Biochemist: The target is a PaaI family thioesterase from Desulfogranum.

Target sequence: MKVRNSNYMQDVETVFREATFIRELGIKLVTVEPGRCLAEVEVIPAHLQHLHRVHGGVISSLAGHAALGAAISVAAEGDVLVAPEFTFQMFRGVDSGLLQTKAQVIKGGALLIFTEAEVFYNDAAGEHLIAKGNFTFTRAR

Starting minibinder: SAEADARARELKKAALANLGKEDAQVAKTILRFLKQNLDVSDELFDELKGISMAALENIAKKTGEPLEDVIFRVFGQ

Predicted structure:
């Protein structure tokens, strides 16, 4: 994947650190490389919806912020990205543990970036796919 | 693919003919096409995304809206 911004790692770290909502959810960057971003969150009681499953908003926020990290890693330096649309599918409910997301750039780079992110629950039996989203990022300035 | 590239060239021709006149439709149609045809060549992908962005910029100039608001209004529908 072409790198257009040699400072992308610092920029991705910054959006994880300074996004107050992401920080409050406990979503953490694991790694970023050109066109790929891995993030995770440990489930806490504040994440649960009224039926005691992790709220879909938490899962989509985890996926979406990692997708932003992947998009930044291939965007031009100084570009400000917005996400005017996404689609998201939930496959399985979860109520505890560690959730991880793997985001990747599917196509694009500077002005328009298509990404996908898959969300996994991990237990002793392994990694289980629980959701998938597709996120569009566009340069706004 | 050759088939996707042929469709992309037809779209490019139509988009250029409507640029400045039907900018919201140009931008939206290109976005939809690119999402559905990820196997177009990088050259045609870059050309089409440039036309889409030019259409959004035309709207922003005509309306005085910030580009970000135009992007949300046109692409977020």
């Amino acid at each position: 994947m072409k790198v257009r911004n040699s400072n992308y790692m610092q920029d991705v770290e910054t959006v994880f650190r300074e996004a107050t909502f992401i920080r409050e959810l406990g979503i953490k960057l694991v790694t970023v490389e050109p066109g790929r971003c891995l993030a995770e969150v440990e489930v806490i009681p504040a994440h649960l919806q009224h039926l005691h499953r992790v709220h879909g908003g938490v899962i989509s926020s985890l996926a979406g912020h990692a997708a932003l990290g992947a998009a930044i890693s291939v965007a031009a330096e100084g570009d400000v990205l917005v996400a005017p649309e996404f689609t998201f599918q939930m496959f399985r409910g979860v109520d505890s543990g560690l959730l991880q997301t793997k985001a990747q750039v599917i196509k694009g780079g500077a002005l328009l970036i298509f990404t996908e992110a898959e969300v996994f629950y991990n237990d002793a039996a392994g990694e289980h796919l629980i959701a998938k989203g597709n996120f569009t990022f566009t340069r706004a300035r | 693919s050759a088939e996707a590239d042929a469709r992309a060239r037809e779209l490019k021709k139509a988009a250029l003919a409507n640029l400045g006149k039907e900018d919201a439709q140009v931008a939206k149609t290109i976005l939809r096409f690119l999402k559905q045809n990820l196997d177009v060549s990088d050259e045609l992908f870059d050309e089409l995304k440039g036309i889409s962005m030019a259409a959004l910029e035309n709207i922003a100039k005509k309306t005085g809206e910030p580009l970000e608001d135009v992007i949300f209004r046109v692409f977020g529908q």

All structures and binding outcomes here are computed predictions, not laboratory measurements.

The first design carries L34M, E68Y and F75L. Originally, binder L34 touches target F114, E68 target V82 and A140, and F75 target P84. Is it predicted to bind worse?

Structural biologist: Yes, far worse, so the starting design remains the incumbent, our best so far. No reliable binding arrangement emerges, leaving no contacts to show which replacement is responsible.

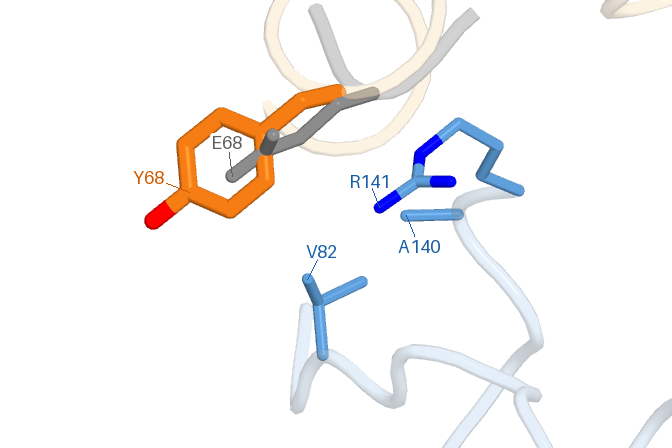
E68Y near target V82, A140 and R141, with the old side chain gray, the new orange and target residues blue. Here and below, any dashes link polar atoms that lie close in one sampled model; the text follows the consensus of the predictions, so the two can differ.

Biochemist: Next come L38M, F45L and E68D. Binder L38 and F45 both lie against target K107 and F114, and E68 against target V82 and A140. What is the net effect?

Structural biologist: A large predicted loss, with no trustworthy placement of the binder. Each replacement keeps its broad chemical character, so shape or reach may matter.

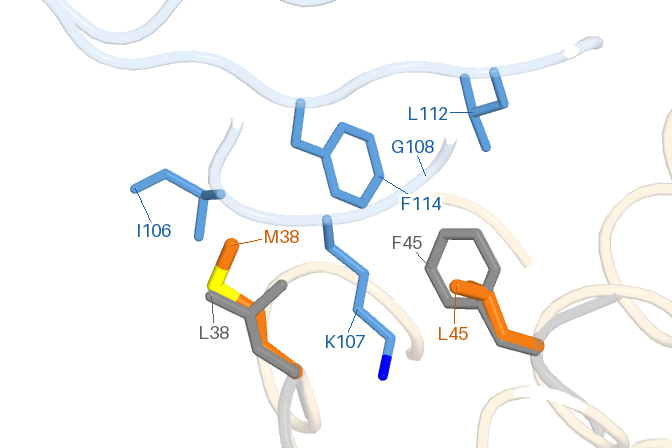
L38M and F45L, overlaid on the earlier pose, beside target K107 and F114.

Biochemist: Should L38P with G50K keep, gain or lose binding? Besides its packing, binder L38 makes a backbone hydrogen bond to target K107; G50 has no consistent partner.

Structural biologist: It is expected to keep it, and the incumbent stays. P38 only grazes target K107 and K50 target L111, while binder K49 gains packing against that leucine. The L38 contacts seem dispensable.

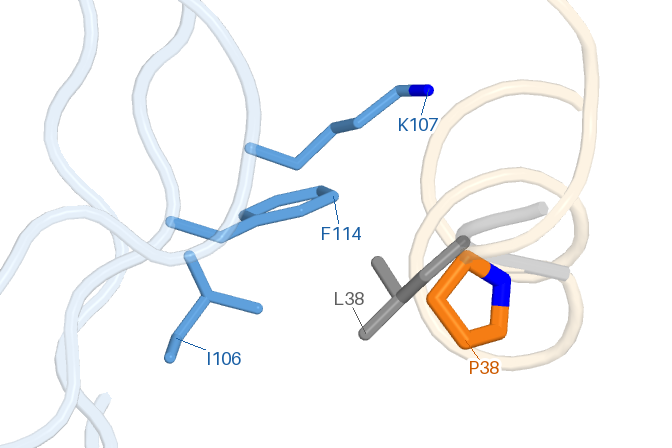
L38P beside target I106, K107 and F114.

Biochemist: L31K and F45H replace a leucine resting on target L112 and F114, and a ring against target K107, G108 and F114. Will modelled binding be worse?

Structural biologist: Yes, much worse, and the complex is uncertain. Polar groups probably suit this greasy patch poorly, though the two effects cannot be separated.

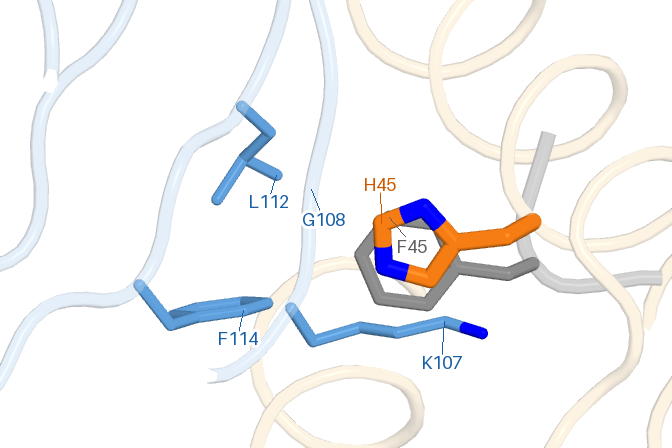
F45H among target K107, G108, L112 and F114.

Biochemist: What is the net effect of A14S, L38P and K49A? Binder A14 has no regular contact, L38 touches target K107 and F114, and K49 target L112.

Structural biologist: A large predicted gain, and all three enter the new incumbent. S14 remains unengaged, P38 skims target K107, and A49 still meets target L112, now joined by binder F45. Trimming the lysine may let the helix settle against this nonpolar surface, but K49A is never tried alone.

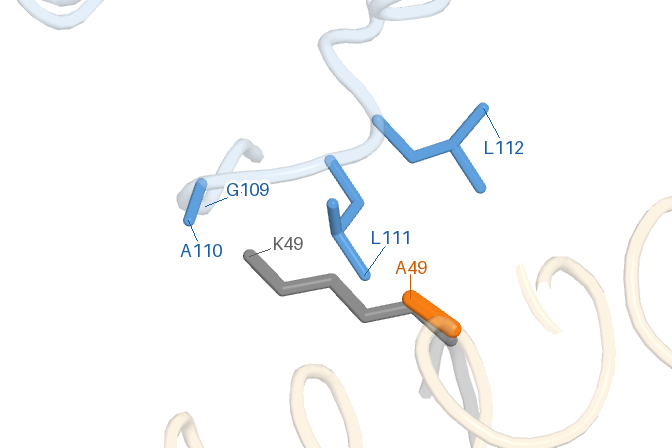
K49A facing target G109, A110, L111 and L112.

Biochemist: Now L34E, D42S and F45I. Binder L34 touches target F114, D42 forms a salt bridge with target K107, and F45 covers target K107–G109, L112 and F114. Is binding kept, gained or lost?

Structural biologist: Likely lost, by a wide margin. Without a credible complex, I can only suspect the charge beside target F114, the missing bridge or the missing ring.

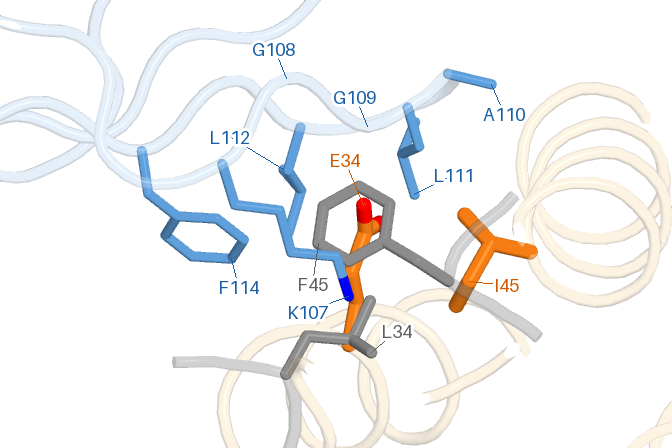
L34E and F45I near target K107, L112 and F114.

Biochemist: L34M and A49P alter residues touching target F114 and L112, respectively. Does this design bind worse?

Structural biologist: Yes, far worse in the prediction, with no dependable pose. Proline may disrupt the binder's third helix, although L34M also appears in an earlier losing design.

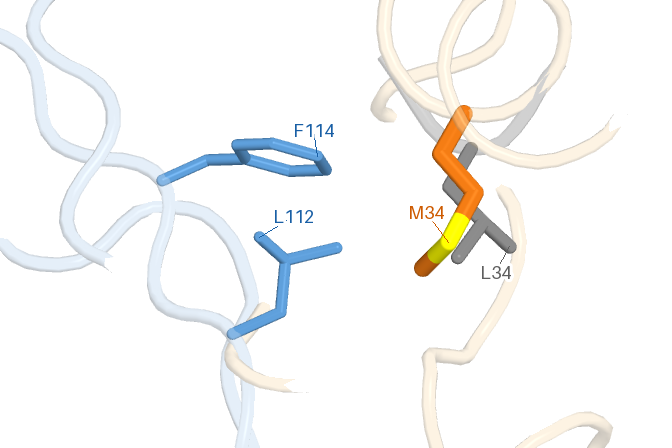
L34M, superimposed on the earlier pose, by target L112 and F114.

Biochemist: Take D46E and S52A. Binder D46 just brushes target G109 and A110, and S52 has no stable contact. What is the net result?

Structural biologist: A predicted gain, so both join the incumbent. E46 forms a salt bridge with target R4, lies against target G109 and hydrogen-bonds to the target's A110 backbone. Binder A49 and M53 gain packing on target L111, and M53 on target T138. Glutamate's extra methylene plausibly supplies the reach, though alanine could also help by favoring the helix.

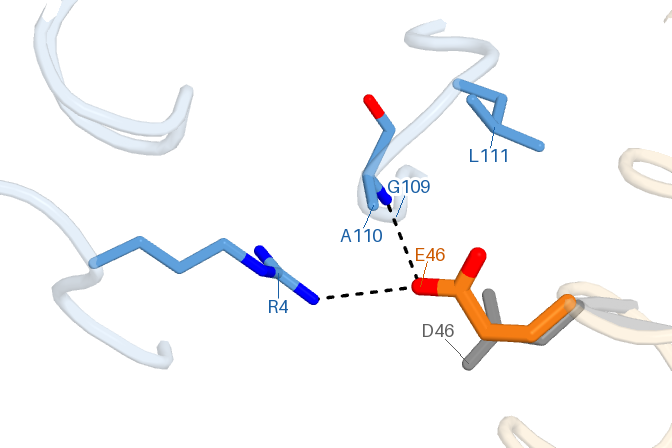
D46E beside target R4, G109, A110 and L111.

Biochemist: Would E68W, I71W and F75L keep, gain or lose binding? Binder E68 now touches target V82 and pairs with target R141. I71 covers target V82, P84, T138 and A140, and F75 target P84 and T138.

Structural biologist: A heavy loss is expected. All three new residues reach target P84, but the bridge disappears, and binder L31, M53 and F72 lose target F114, T138 and V82, respectively. Two tryptophans may crowd the fourth helix's fit.

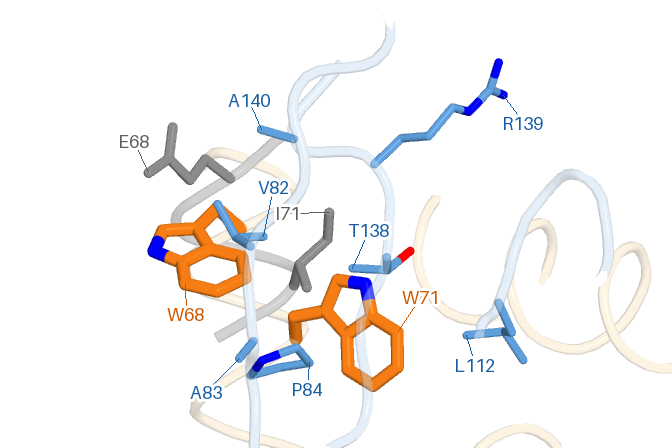
I71W and E68W near target V82, P84, L112 and T138.

Biochemist: Consider F45W, A49V and E68R. Binder F45 touches target K107, G108, L112 and F114; A49 target L111 and L112; E68 target V82 and R141. Is predicted binding worse?

Structural biologist: Yes, greatly. Their packing partners persist, but R68 has no bridge to target R141, and binder E46 loses target R4, G109 and A110. Added bulk may displace the third helix, and the reversed charge may repel target R141.

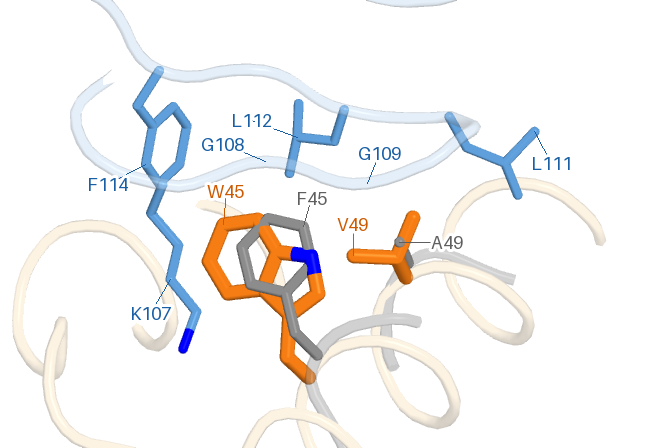
F45W and A49V by target K107, L111, L112 and F114.

Biochemist: What do K35S, F75R and G76E do overall? Binder K35 bridges to target E85 and leans on target F114, F75 meets target P84 and T138, and G76 grazes target P84.

Structural biologist: Computed binding falls sharply. S35 retains only target F114, binder L31 loses that ring, and E76 finds no steady partner. R75 takes over the bridge to target E85, apparently too little to offset the lost packing.

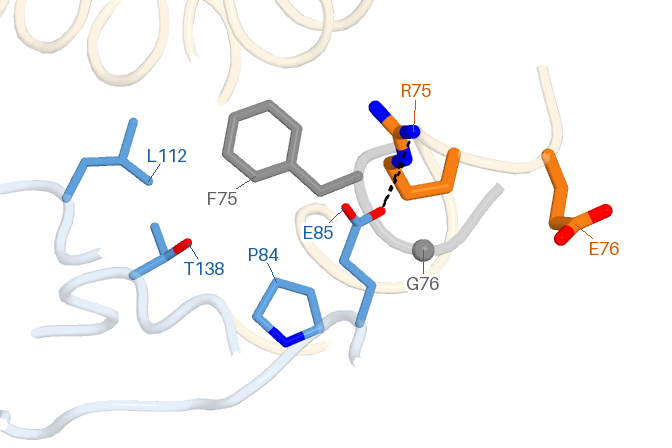
F75R and G76E near target P84, E85 and T138.

Biochemist: Next are L31H, P38E and E46V. Binder L31 rests on target L112 and F114, P38 skims target K107, and E46 holds target R4, G109 and A110. Does binding hold, rise or fall?

Structural biologist: It is predicted to fall steeply. H31 keeps its partners and adds target E85, and E38 meets target I106, but V46 disengages and binder A49 loses target L112. Removing E46's polar interactions and making position 31 more polar may both hurt.

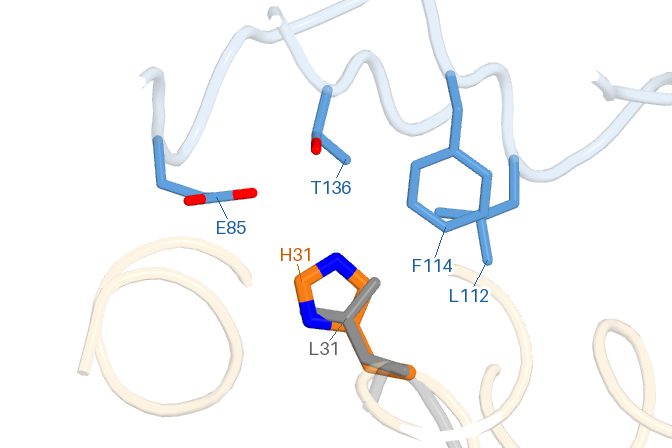
L31H among target E85, L112, F114 and T136.

Biochemist: E46W and G50M replace that same glutamate and a glycine barely reaching target L111. Is the design expected to bind worse?

Structural biologist: Yes, worse. M50 settles against target L111, but W46 makes no lasting contact. The added packing seemingly cannot repay the lost salt bridge and hydrogen bond.

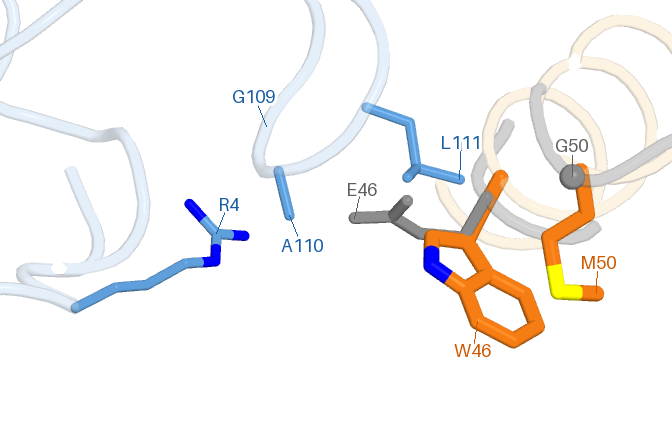
E46W and G50M beside target R4, G109, A110 and L111.

Biochemist: What is the balance for L67Y and I71F? Binder L67 brushes target A140, while I71 sits among target V82, P84, T138 and A140.

Structural biologist: A large modelled loss. Y67 only skims target T138–A140, and F71 trades target V82 and A140 for target L112. Despite new contacts elsewhere, binder L31, M53 and E68 lose target F114, T138 and V82, respectively. The rings may be too bulky to preserve the fit.

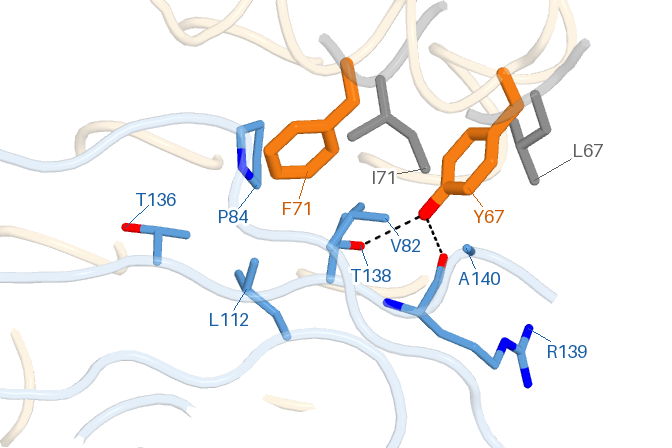
I71F and L67Y near target V82, P84, T138 and A140.

Biochemist: Should K35I, V40Y and E46Q preserve, strengthen or weaken binding? Binder K35 and E46 bridge to target E85 and R4, respectively, and V40 makes a backbone hydrogen bond to target K107.

Structural biologist: They are predicted to weaken it greatly. Y40 keeps its bond and adds packing there, and I35 touches target F114, but Q46 disengages and binder A49 loses target L111. Both bridges vanish, suggesting that these charges matter.

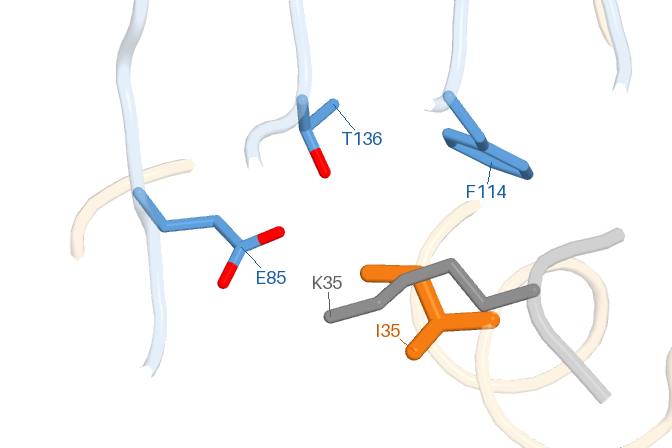
K35I beside target E85, F114 and T136.

Biochemist: L67I and F75R alter a leucine grazing target A140 and a ring on target P84 and T138. Will binding suffer?

Structural biologist: Yes, severely, by prediction. I67 packs against target A140, but R75 retains only target P84, and binder L31 loses target F114. Both designs containing F75R fare poorly, hinting that this site prefers a nonpolar ring.

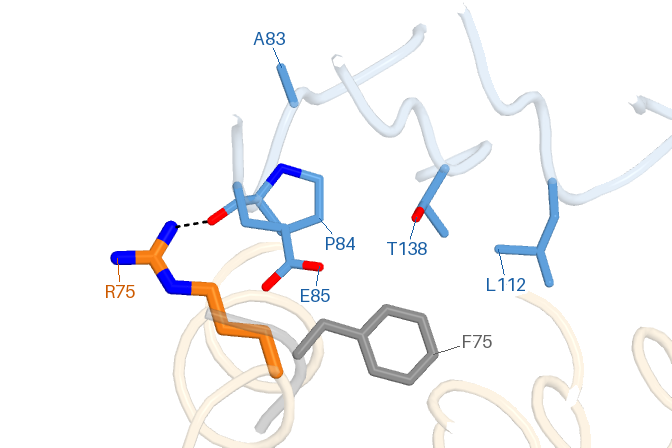
F75R near target P84, E85 and T138.

Biochemist: Which design is best overall?

Structural biologist: The incumbent carrying A14S, L38P, D46E, K49A and S52A. It is predicted to bind far better than the start, with a confidently modelled interface.

Final sequence: SAEADARARELKKSALANLGKEDAQVAKTILRFLKQNPDVSDELFEELAGIAMAALENIAKKTGEPLEDVIFRVFGQ

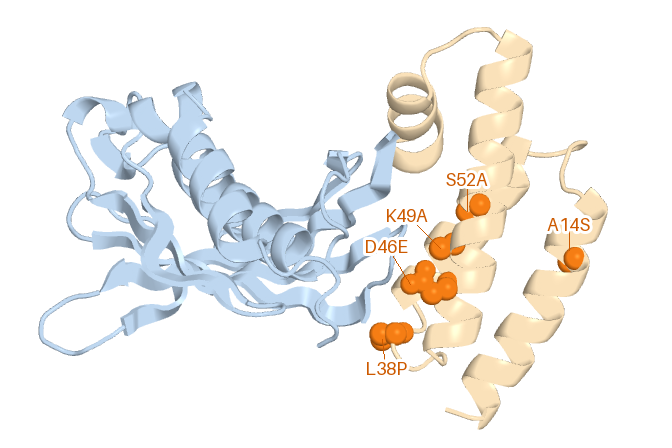
The whole final complex, target pale blue and binder pale orange, with side chains that differ from the start as orange spheres.

Biochemist: What does this target want from a binder?

Structural biologist: The predictions favor closely fitted nonpolar packing. Binder L31, L34 and aromatic F45 cover the patch around target L112 and F114, with small A49 and flexible M53 against target L111. Branched I71 and aromatic F72 and F75 on the binder cover the region around target V82, P84 and T138.

Around that packing, they favor complementary charges: binder K35 with target E85, D42 with target K107, E68 with target R141, and E46, long enough to reach, with target R4. Binder V40 adds a backbone hydrogen bond, while loop position 38 accepts proline.

They argue against polar replacements at binder positions 31, 34, 45 and 75, large rings at 71, proline at 49, and giving up salt bridges for extra packing. Since every design combines replacements, these preferences for individual positions remain inferences.